# Reading a minibinder interface on SoxG

The target is SoxG, a sarcosine oxidase subunit from Paracoccaceae, and the binder is a helical protein of 92 residues.

Target sequence: MSEREFQGYVTIRQQSDHSMFTLRASLASSKVKAVLKTCLNVAVPKRGTYAQTGETLLAWMSPDELLIMVPKDAGGAAFAALEQALDGLHYLLADVSDARSRFTIEGGSAREVVAKLAPMDVSAAQFGVGSFARTRFAQVTGAIFVEQEDRLSLICFRSVQDYVFALLCGAAKPGSEVSAQS

Starting binder: GKRAKSLEAFLLNLAILMAAKRKKGKADKFSPKTLKAFLKLGKKVAKQKGVKNLEKIEEKAEEVEKEIDEGGSVKEIVEAIIEIMKEVLNSN

This is the structural model for those sequences.
């Protein structure tokens, strides 16, 4: 269990409080939508967004793919409920909790830290609370979403988690603030 | 705290799901694996909430787990799990 933390000009933390699943299925299907509402009480989000009820999130990955995040202690029940309710439909459900890592970037300059690493516009005007996007972080792929105005989450493959943590810490190093340098 | 309230909300949703399936005469559609997972979540919420009758709830849950393992009546098992969930959710 890795729960690392770095205190730079923003706080970088590795989080282990959620189970993560991927669901491949037609997101336009009324049956799939009904399963998600019944089992998780969350509506299918629009492109570029996530939706949530409490600590359970659905993030739009593609027209036929969702990332599902549930509280870690609810992971077994959630997976079992989904698996049972999707039976007979065309789908692929996978528990990816041990294959993904999540970091939070928290502080007034959190977006500046992400902007150093990702080739996307993460300004509040373009990437507000509720936004979700797949992107690159330097040399690796991943995803980022905005939990709160000053708190972003980054998801990457577990195999590159040490690389990503080092990137985040380097970008957040005290004295490396972009506004302070300009 | 926030984690405890989040697990309670999820448990409530599962209790509603189970009750709806029972009402439609589909209680026997729950697999033993699913029933055990729901029961395990109920126990976790009870512990995290600090319910006064935790020992009684845990004893009831162990009896239900035994019934699941022994192939007992799925309808009776579903009703027992729903009652456990209600007891956990209604406790202060």
């Amino acid at each position: 269990m890795s729960e690392r933390e770095f205190q730079g000009y923003v706080t970088i933390r590795q989080q282990s409080d959620h189970s993560m699943f991927t669901l491949r299925a037609s997101l336009a299907s009324s049956k799939v939508k009904a399963v998600l509402k019944t089992c998780l009480n969350v509506a299918v989000p629009k492109r570029g967004t996530y939706a949530q009820t409490g600590e359970t999130l659905l993030a739009w990955m593609s027209p036929d793919e969702l990332l599902i995040m549930v509280p870690k202690d609810a992971g077994g029940a959630a997976f079992a409920a989904l698996e049972q309710a999707l039976d007979g439909l065309h789908y692929l459900l996978a528990d990816v909790s041990d294959a993904r890592s999540r970091f939070t970037i928290e502080g007034g300059s959190a977006r500046e830290v992400v902007a150093k690493l990702a080739p996307m516009d993460v300004s509040a005007a373009q990437f507000g609370v509720g936004s979700f996007a797949r992107t690159r972080f330097a040399q690796v792929t991943g995803a980022i979403f905005v939990e709160q105005e000053d708190r972003l989450s980054l998801i990457c493959f577990r195999s590159v988690q040490d690389y990503v943590f080092a990137l985040l810490c380097g970008a957040a190093k005290p004295g490396s603030e972009v506004s302070a340098q300009s | 705290g926030k984690r405890a309230k989040s697990l309670e909300a999820f448990l409530l949703n599962l209790a509603i799901l189970m009750a709806a399936k029972r009402k439609k005469g589909k209680a026997d559609k729950f697999s033993p694996k699913t029933l055990k997972a729901f029961l395990k979540l109920g126990k976790k919420v009870a512990k995290q909430k600090g319910v006064k009758n935790l020992e009684k709830i845990e004893e009831k849950a162990e009896e239900v787990e035994k019934e699941i393992d022994e192939g007992g009546s799925v309808k009776e098992i579903v009703e027992a799990i729903i009652e456990i969930m209600k007891e956990v959710l209604n406790s202060n």

The target's site includes helical stretches at T38–L40 and D73–A85, with D17, E55 and P71 nearby. The binder faces it with helices 1 and 2 and the loop between them.

All structures and binding changes here are a computer model's predictions, not experimental observations. Each mutant is compared with the parent sequence, the best design so far. Residues belong to the binder unless marked as the target's.

## 1. How does F10I + D28G + E67K fare?

Prediction: It binds about as well as the parent sequence, which stays. In helix 1, F10 rests against target L40, A74 and A78. The smaller I10 keeps A74 and picks up P71, so a branched hydrophobic side chain seems acceptable here. Positions 28 and 67 have no lasting target contact before or after.

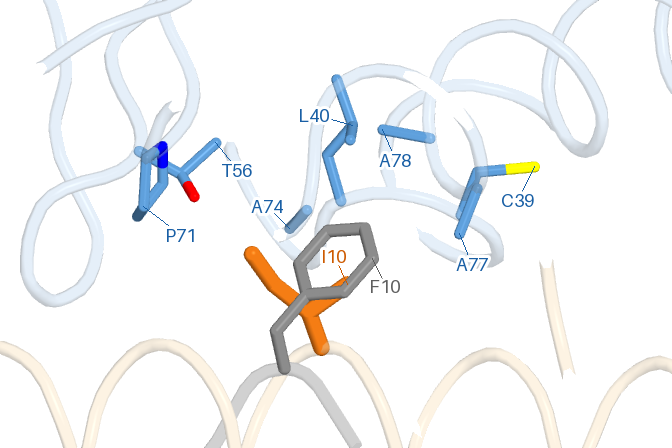
F10I near target L40, P71, A74 and A78, with the old side chain gray, the new one orange and target residues blue. Only one of the repeated predictions is pictured each time, with dashes for its possible hydrogen bonds; the discussion ignores those that don't recur across predictions.

## 2. What does F10Y + L14M + A37D do?

Prediction: It greatly impairs binding and is dropped. The model cannot place this mutant reliably, so its contacts are unknown. Originally, F10 sits on nonpolar target residues, L14 grazes target C39 and A77, and A37 in helix 2 lies against target A77. Burying a hydroxyl or a charge there could be costly, but no replacement is isolated.

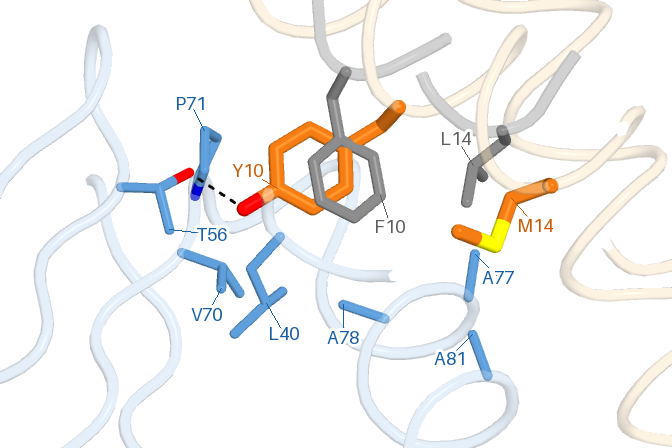
F10Y and L14M near target L40, A77 and A81.

## 3. Does L41Q change binding?

Prediction: Binding is essentially unchanged, and L41 stays. Glutamine preserves this helix 2 position's packing on target A74 and A77 and adds a hydrogen bond to the backbone of target D73. Meanwhile, K44 loses its salt bridge to D73, so gains and losses may cancel.

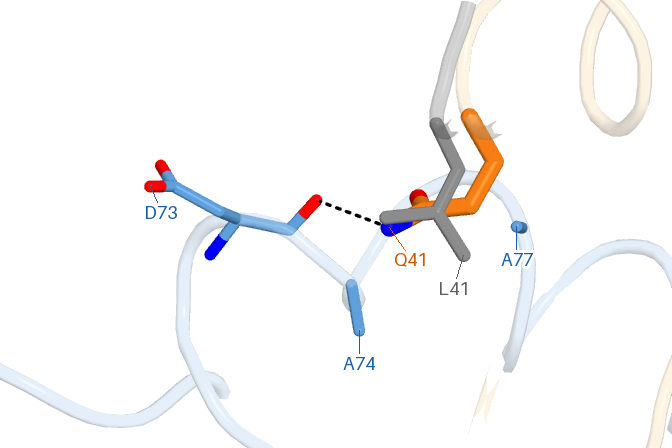
L41Q beside target D73, A74 and A77.

## 4. What follows from F30E?

Prediction: The mutant binds far more weakly, has no dependable pose and is discarded. F30, in the loop, only brushes target Q84, too little to explain the loss. Its ring may support the loop's shape in a way that charged glutamate cannot.

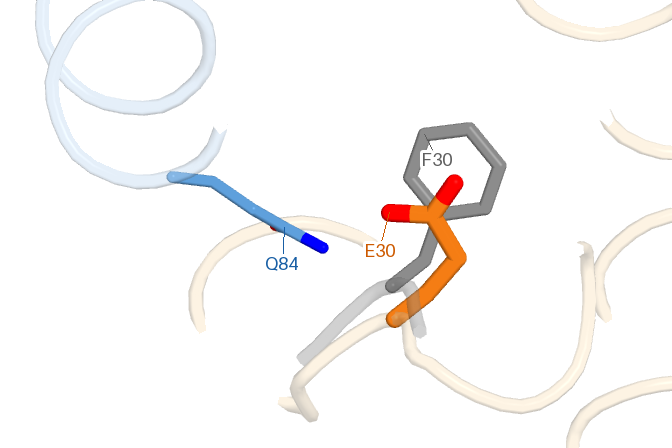
F30E near target Q84, with the mutant laid onto the earlier design's pose.

## 5. How does S6E + K24E + T34E + K86I compare?

Prediction: It underperforms badly in silico and is set aside. S6 in helix 1 hydrogen-bonds to the backbone of target E55, and T34 in helix 2 to target Q84. Both glutamates keep these bonds and add contacts, but E6 lies near the negative charge of target E55, and E34 near that of target E83. Repulsion may outweigh the additions. Positions 24 and 86 stay off the interface.

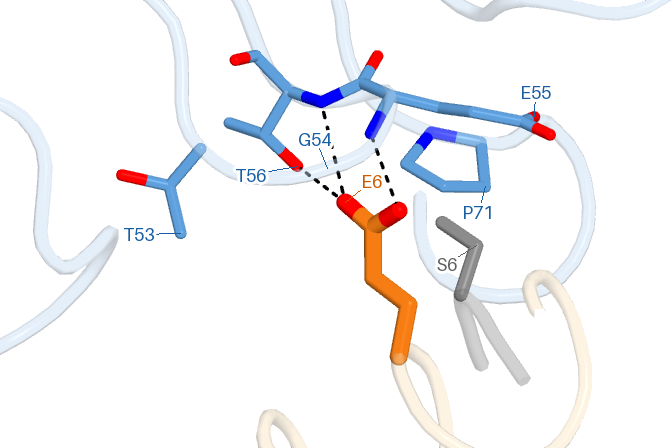
S6E beside target G54, E55, T56 and P71.

## 6. What does S31T do?

Prediction: It binds more tightly and becomes the parent sequence. In the loop, S31 reaches target Q84 through a backbone hydrogen bond. Threonine keeps that bond, adds another and packs against Q84. Its extra methyl group probably improves the fit while preserving the hydroxyl.

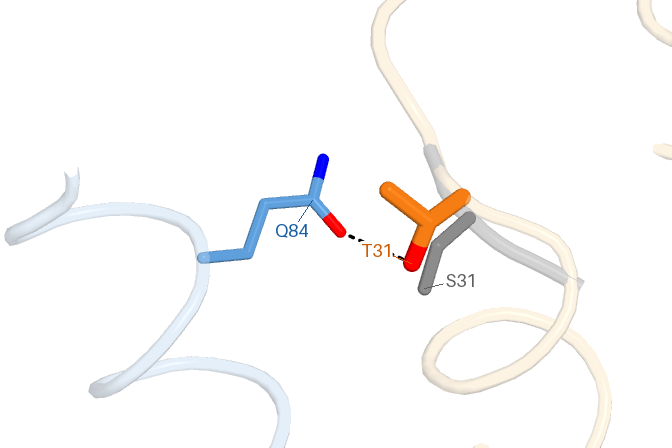
S31T beside target Q84.

## 7. How does L7N + T31S + K44R fare?

Prediction: It binds much worse and is not kept. L7 in helix 1 packs against target D73 and A74, which the polar N7 scarcely reaches. Returning to serine leaves position 31 without a stable hold on target Q84. R44 retains lysine's salt bridge to target D73, making the other two replacements likelier causes.

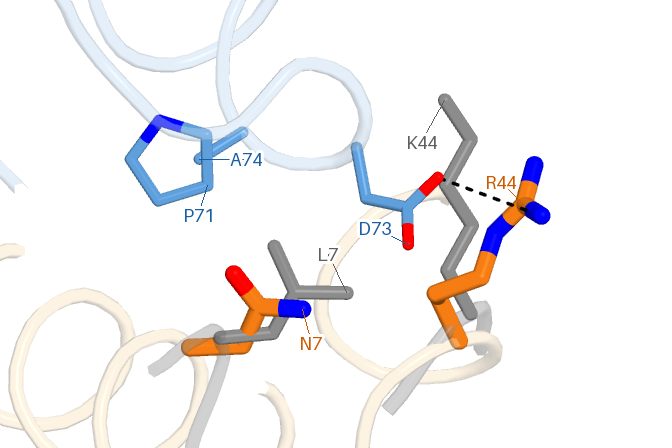
L7N and K44R near target P71, D73 and A74.

## 8. What follows from F30S + T34H + A37M + K44N?

Prediction: Binding is severely impaired, so the parent sequence stays. No reliable pose emerges. The mutant removes the F30 ring, enlarges two side chains facing the target helix that carries A77 and Q84, and gives up the charge that pairs with target D73. Losing F30 fits mutant 4, but any of these could contribute.

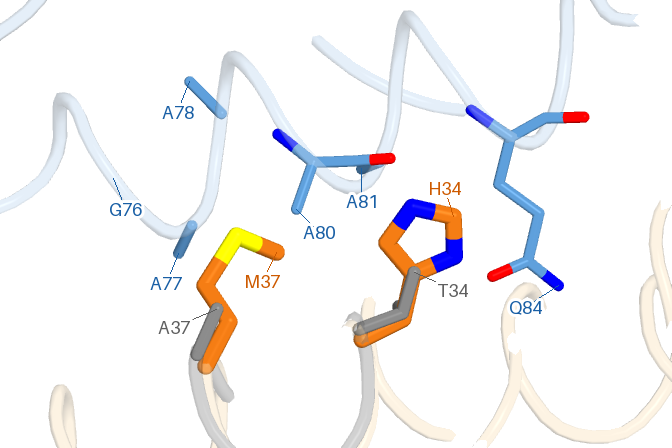
A37M and T34H near target A77, A80 and Q84, with the mutant laid onto the earlier design's pose.

## 9. Does L7N + L17Q + K33R change binding?

Prediction: It binds far more weakly and is dropped. N7 hydrogen-bonds to target D73 but gives up leucine's packing on A74. Q17 turns a glancing contact with target T38 into packing and a hydrogen bond to its backbone, while R33 preserves the salt bridge to target E83. New hydrogen bonds apparently do not repay the lost leucines, though neither is tested alone.

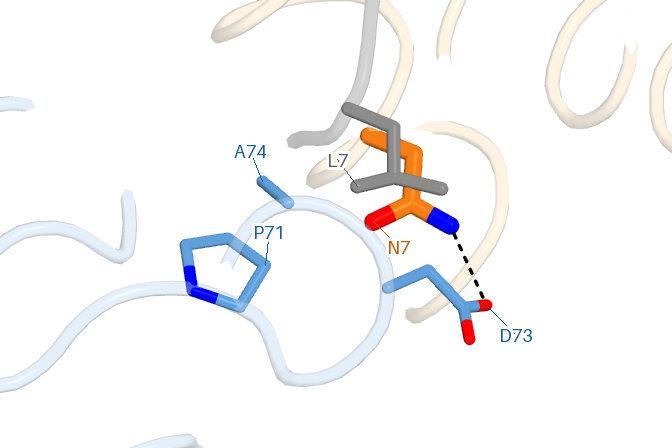
L7N beside target P71, D73 and A74.

## 10. What does Q48P do?

Prediction: The mutant underperforms by a wide margin in silico, and Q48 stays. Only a faint contact with target D73 disappears. Proline lacks the backbone NH needed for helical hydrogen bonding, so distortion of helix 2 is a more plausible explanation.

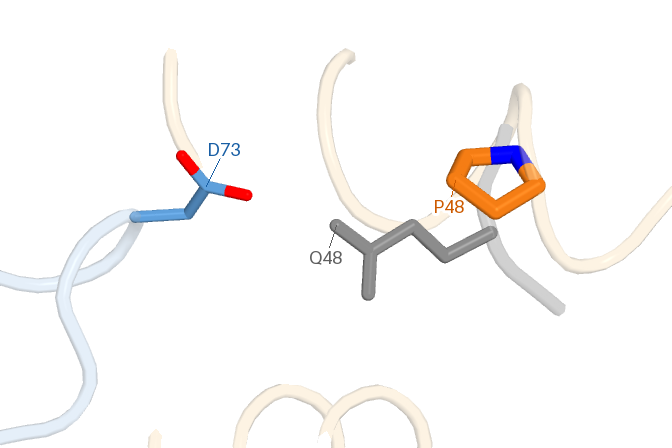
Q48P near target D73.

## 11. How does R3G + F10I + F30D + L41I compare?

Prediction: It binds much worse, cannot be positioned with confidence and is discarded. R3, which grazes target D17, becomes helix-weakening glycine, and the leucine on target A74 and A77 changes shape. F10I is tolerated in mutant 1, whereas F30D resembles the damaging F30E, making it a suspect.

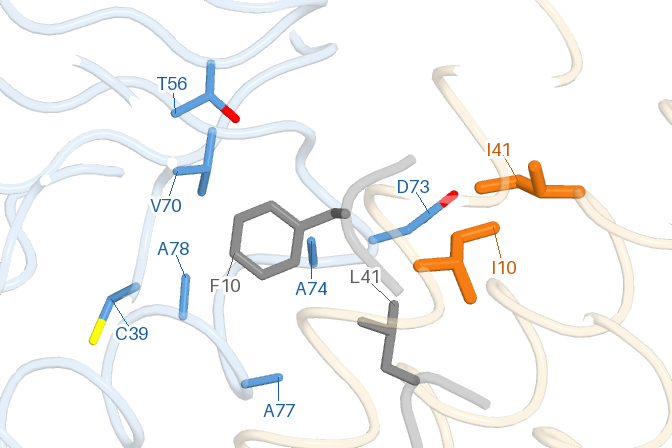
F10I and L41I near target V70, A74, A77 and A78.

## 12. How does F10I + K21F + S73N fare?

Prediction: It improves binding, and all three replacements carry forward. I10 sits on target P71 and A74, releasing L40, V70 and A78. In helix 1, K21 has no lasting target contact, but F21 packs against target Q84. The binder's position 73 stays off the interface.

Elsewhere, R3 gains a salt bridge to target E55, while T31 loses its hydrogen bonds to Q84 and K33 its bridge to E83. Since mutant 1 contains F10I without benefit, the new ring is a plausible, unproven contributor.

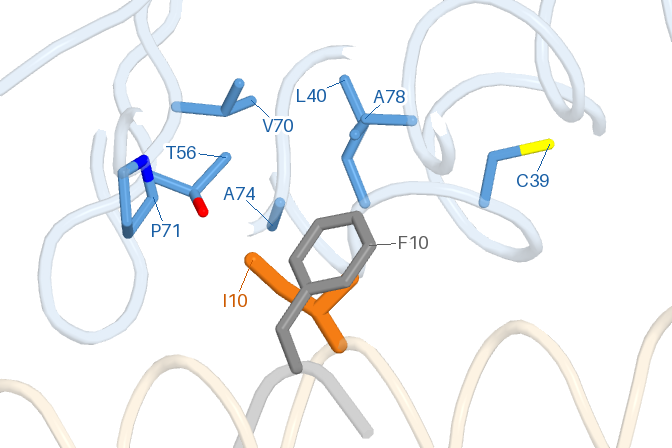
F10I near target L40, V70, P71 and A74.

## 13. What follows from S6D + L7M + L14M + F38W?

Prediction: Binding is far weaker, with no trustworthy pose, and the mutant is set aside. D6 could repel target E55, and tryptophan may be too bulky where F38 of helix 2 meets target A77 and A81. The methionines alter L7 on target P71, D73 and A74, and L14 beside target A77. These effects cannot be separated.

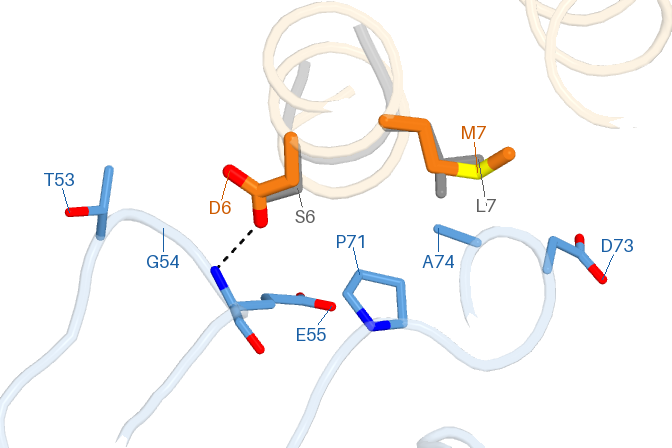
S6D and L7M near target E55, P71, D73 and A74.

## 14. Does P32A change binding?

Prediction: It greatly impairs binding, so P32 stays. Neither residue holds a target contact, and the interface offers no explanation. P32 begins helix 2, where proline's rigidity may help orient the adjoining loop.

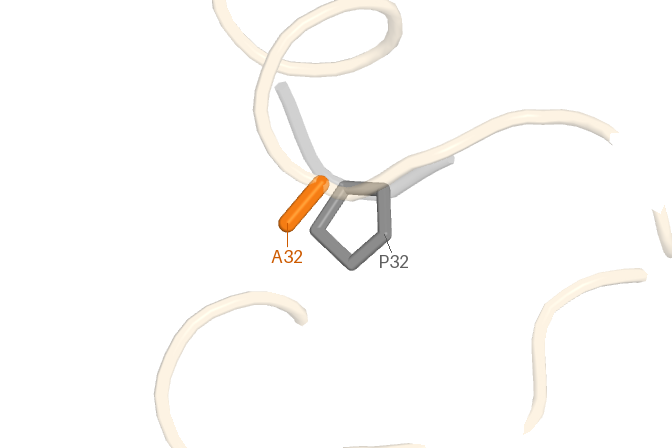
P32A, with no target residue close enough to draw.

## 15. What does A20E do?

Prediction: It performs about equally in silico and is not adopted. A20 in helix 1 has no stable target contact, and glutamate only skims target T38. This peripheral position seems to accommodate charge without profiting from it.

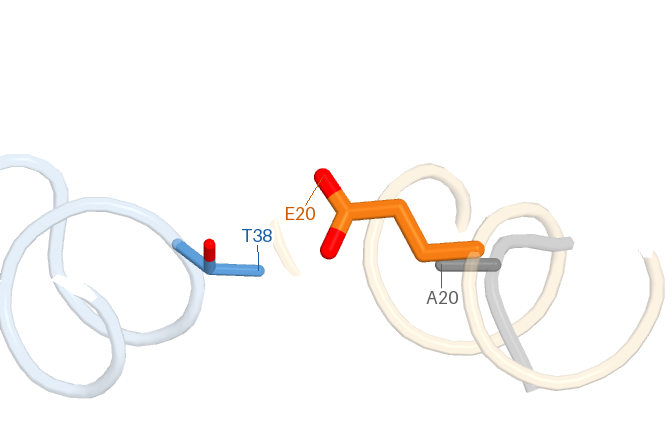
A20E near target T38.

## 16. How does K2S + I16T + A37Q + K44I compare?

Prediction: It outperforms the parent sequence in silico and replaces it. In helix 1, S2 trades lysine's packing on target E55 for a hydrogen bond, and position 16 remains off the interface. Where A37 only brushes target G76, A77 and A80, the longer Q37 packs against them and hydrogen-bonds to the A77 backbone. I44 still touches target D73, without the salt bridge. Closer packing may help, but credit belongs to the combination.

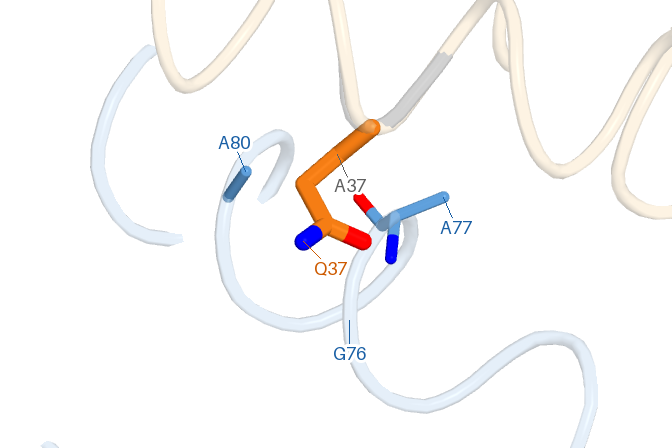
A37Q against target G76, A77 and A80.

## 17. What follows from Q37I?

Prediction: Binding stays about level, and Q37 is retained. Isoleucine packs on target G76 and A77 but loses A80 and the hydrogen bond, while F38 picks up target A80. Glutamine's hydrogen bond therefore appears dispensable.

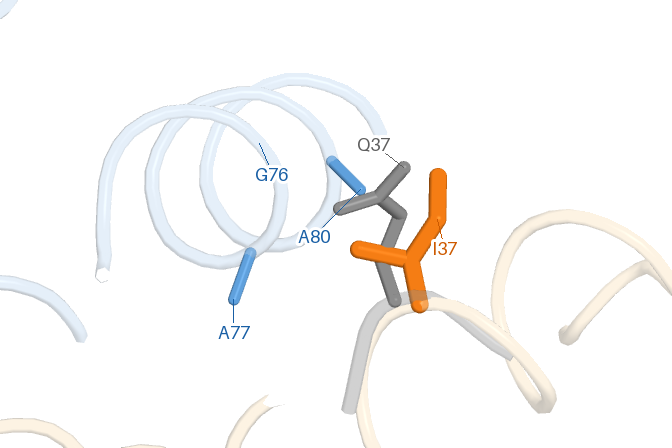
Q37I against target G76, A77 and A80.

## The resulting design

Mutant 16 is the best overall, carrying K2S + F10I + I16T + K21F + S31T + A37Q + K44I + S73N. It has a confidently modelled interface and is predicted to bind far more tightly than the starting binder.

Final binder: GSRAKSLEAILLNLATLMAAFRKKGKADKFTPKTLKQFLKLGKIVAKQKGVKNLEKIEEKAEEVEKEIDEGGNVKEIVEAIIEIMKEVLNSN

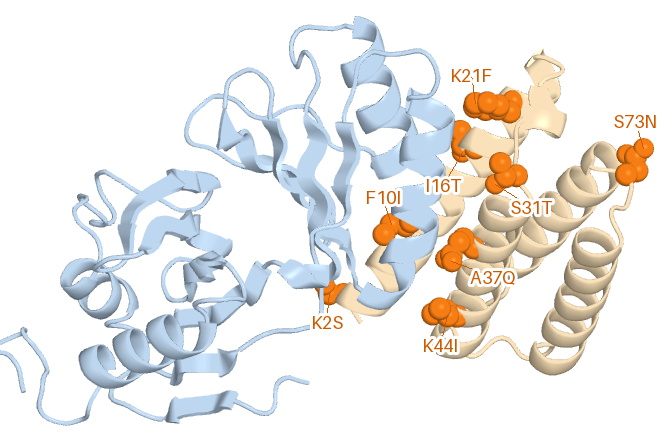
The final complex, with the target pale blue, the binder pale orange and side chains that differ from the start as orange spheres.

## What this target wants from a binder

The predictions favor hydrophobic side chains over the target's P71, A74, A77 and A81, supplied by L7, I10, L14, L17, F38 and L41. Position 10 accepts phenylalanine or isoleucine, position 37 glutamine or isoleucine, and position 41 leucine or glutamine. A salt bridge from position 44 to target D73 appears optional.

Around this patch, they favor small hydroxyl residues at 2 and 6 beside target E55, arginine at 3 between target D17 and E55, and N13 hydrogen-bonding to the backbone of target C39. The rings of F21 and F30 lie against target Q84. Threonine is favored over serine at 31, although its hydrogen bonds do not persist.

The clearest changes to avoid are F30E, P32A and Q48P, each predicted to be very costly alone despite little or no direct contact. Combined replacements also caution, less conclusively, against asparagine at 7 and acidic side chains facing target E55 or E83.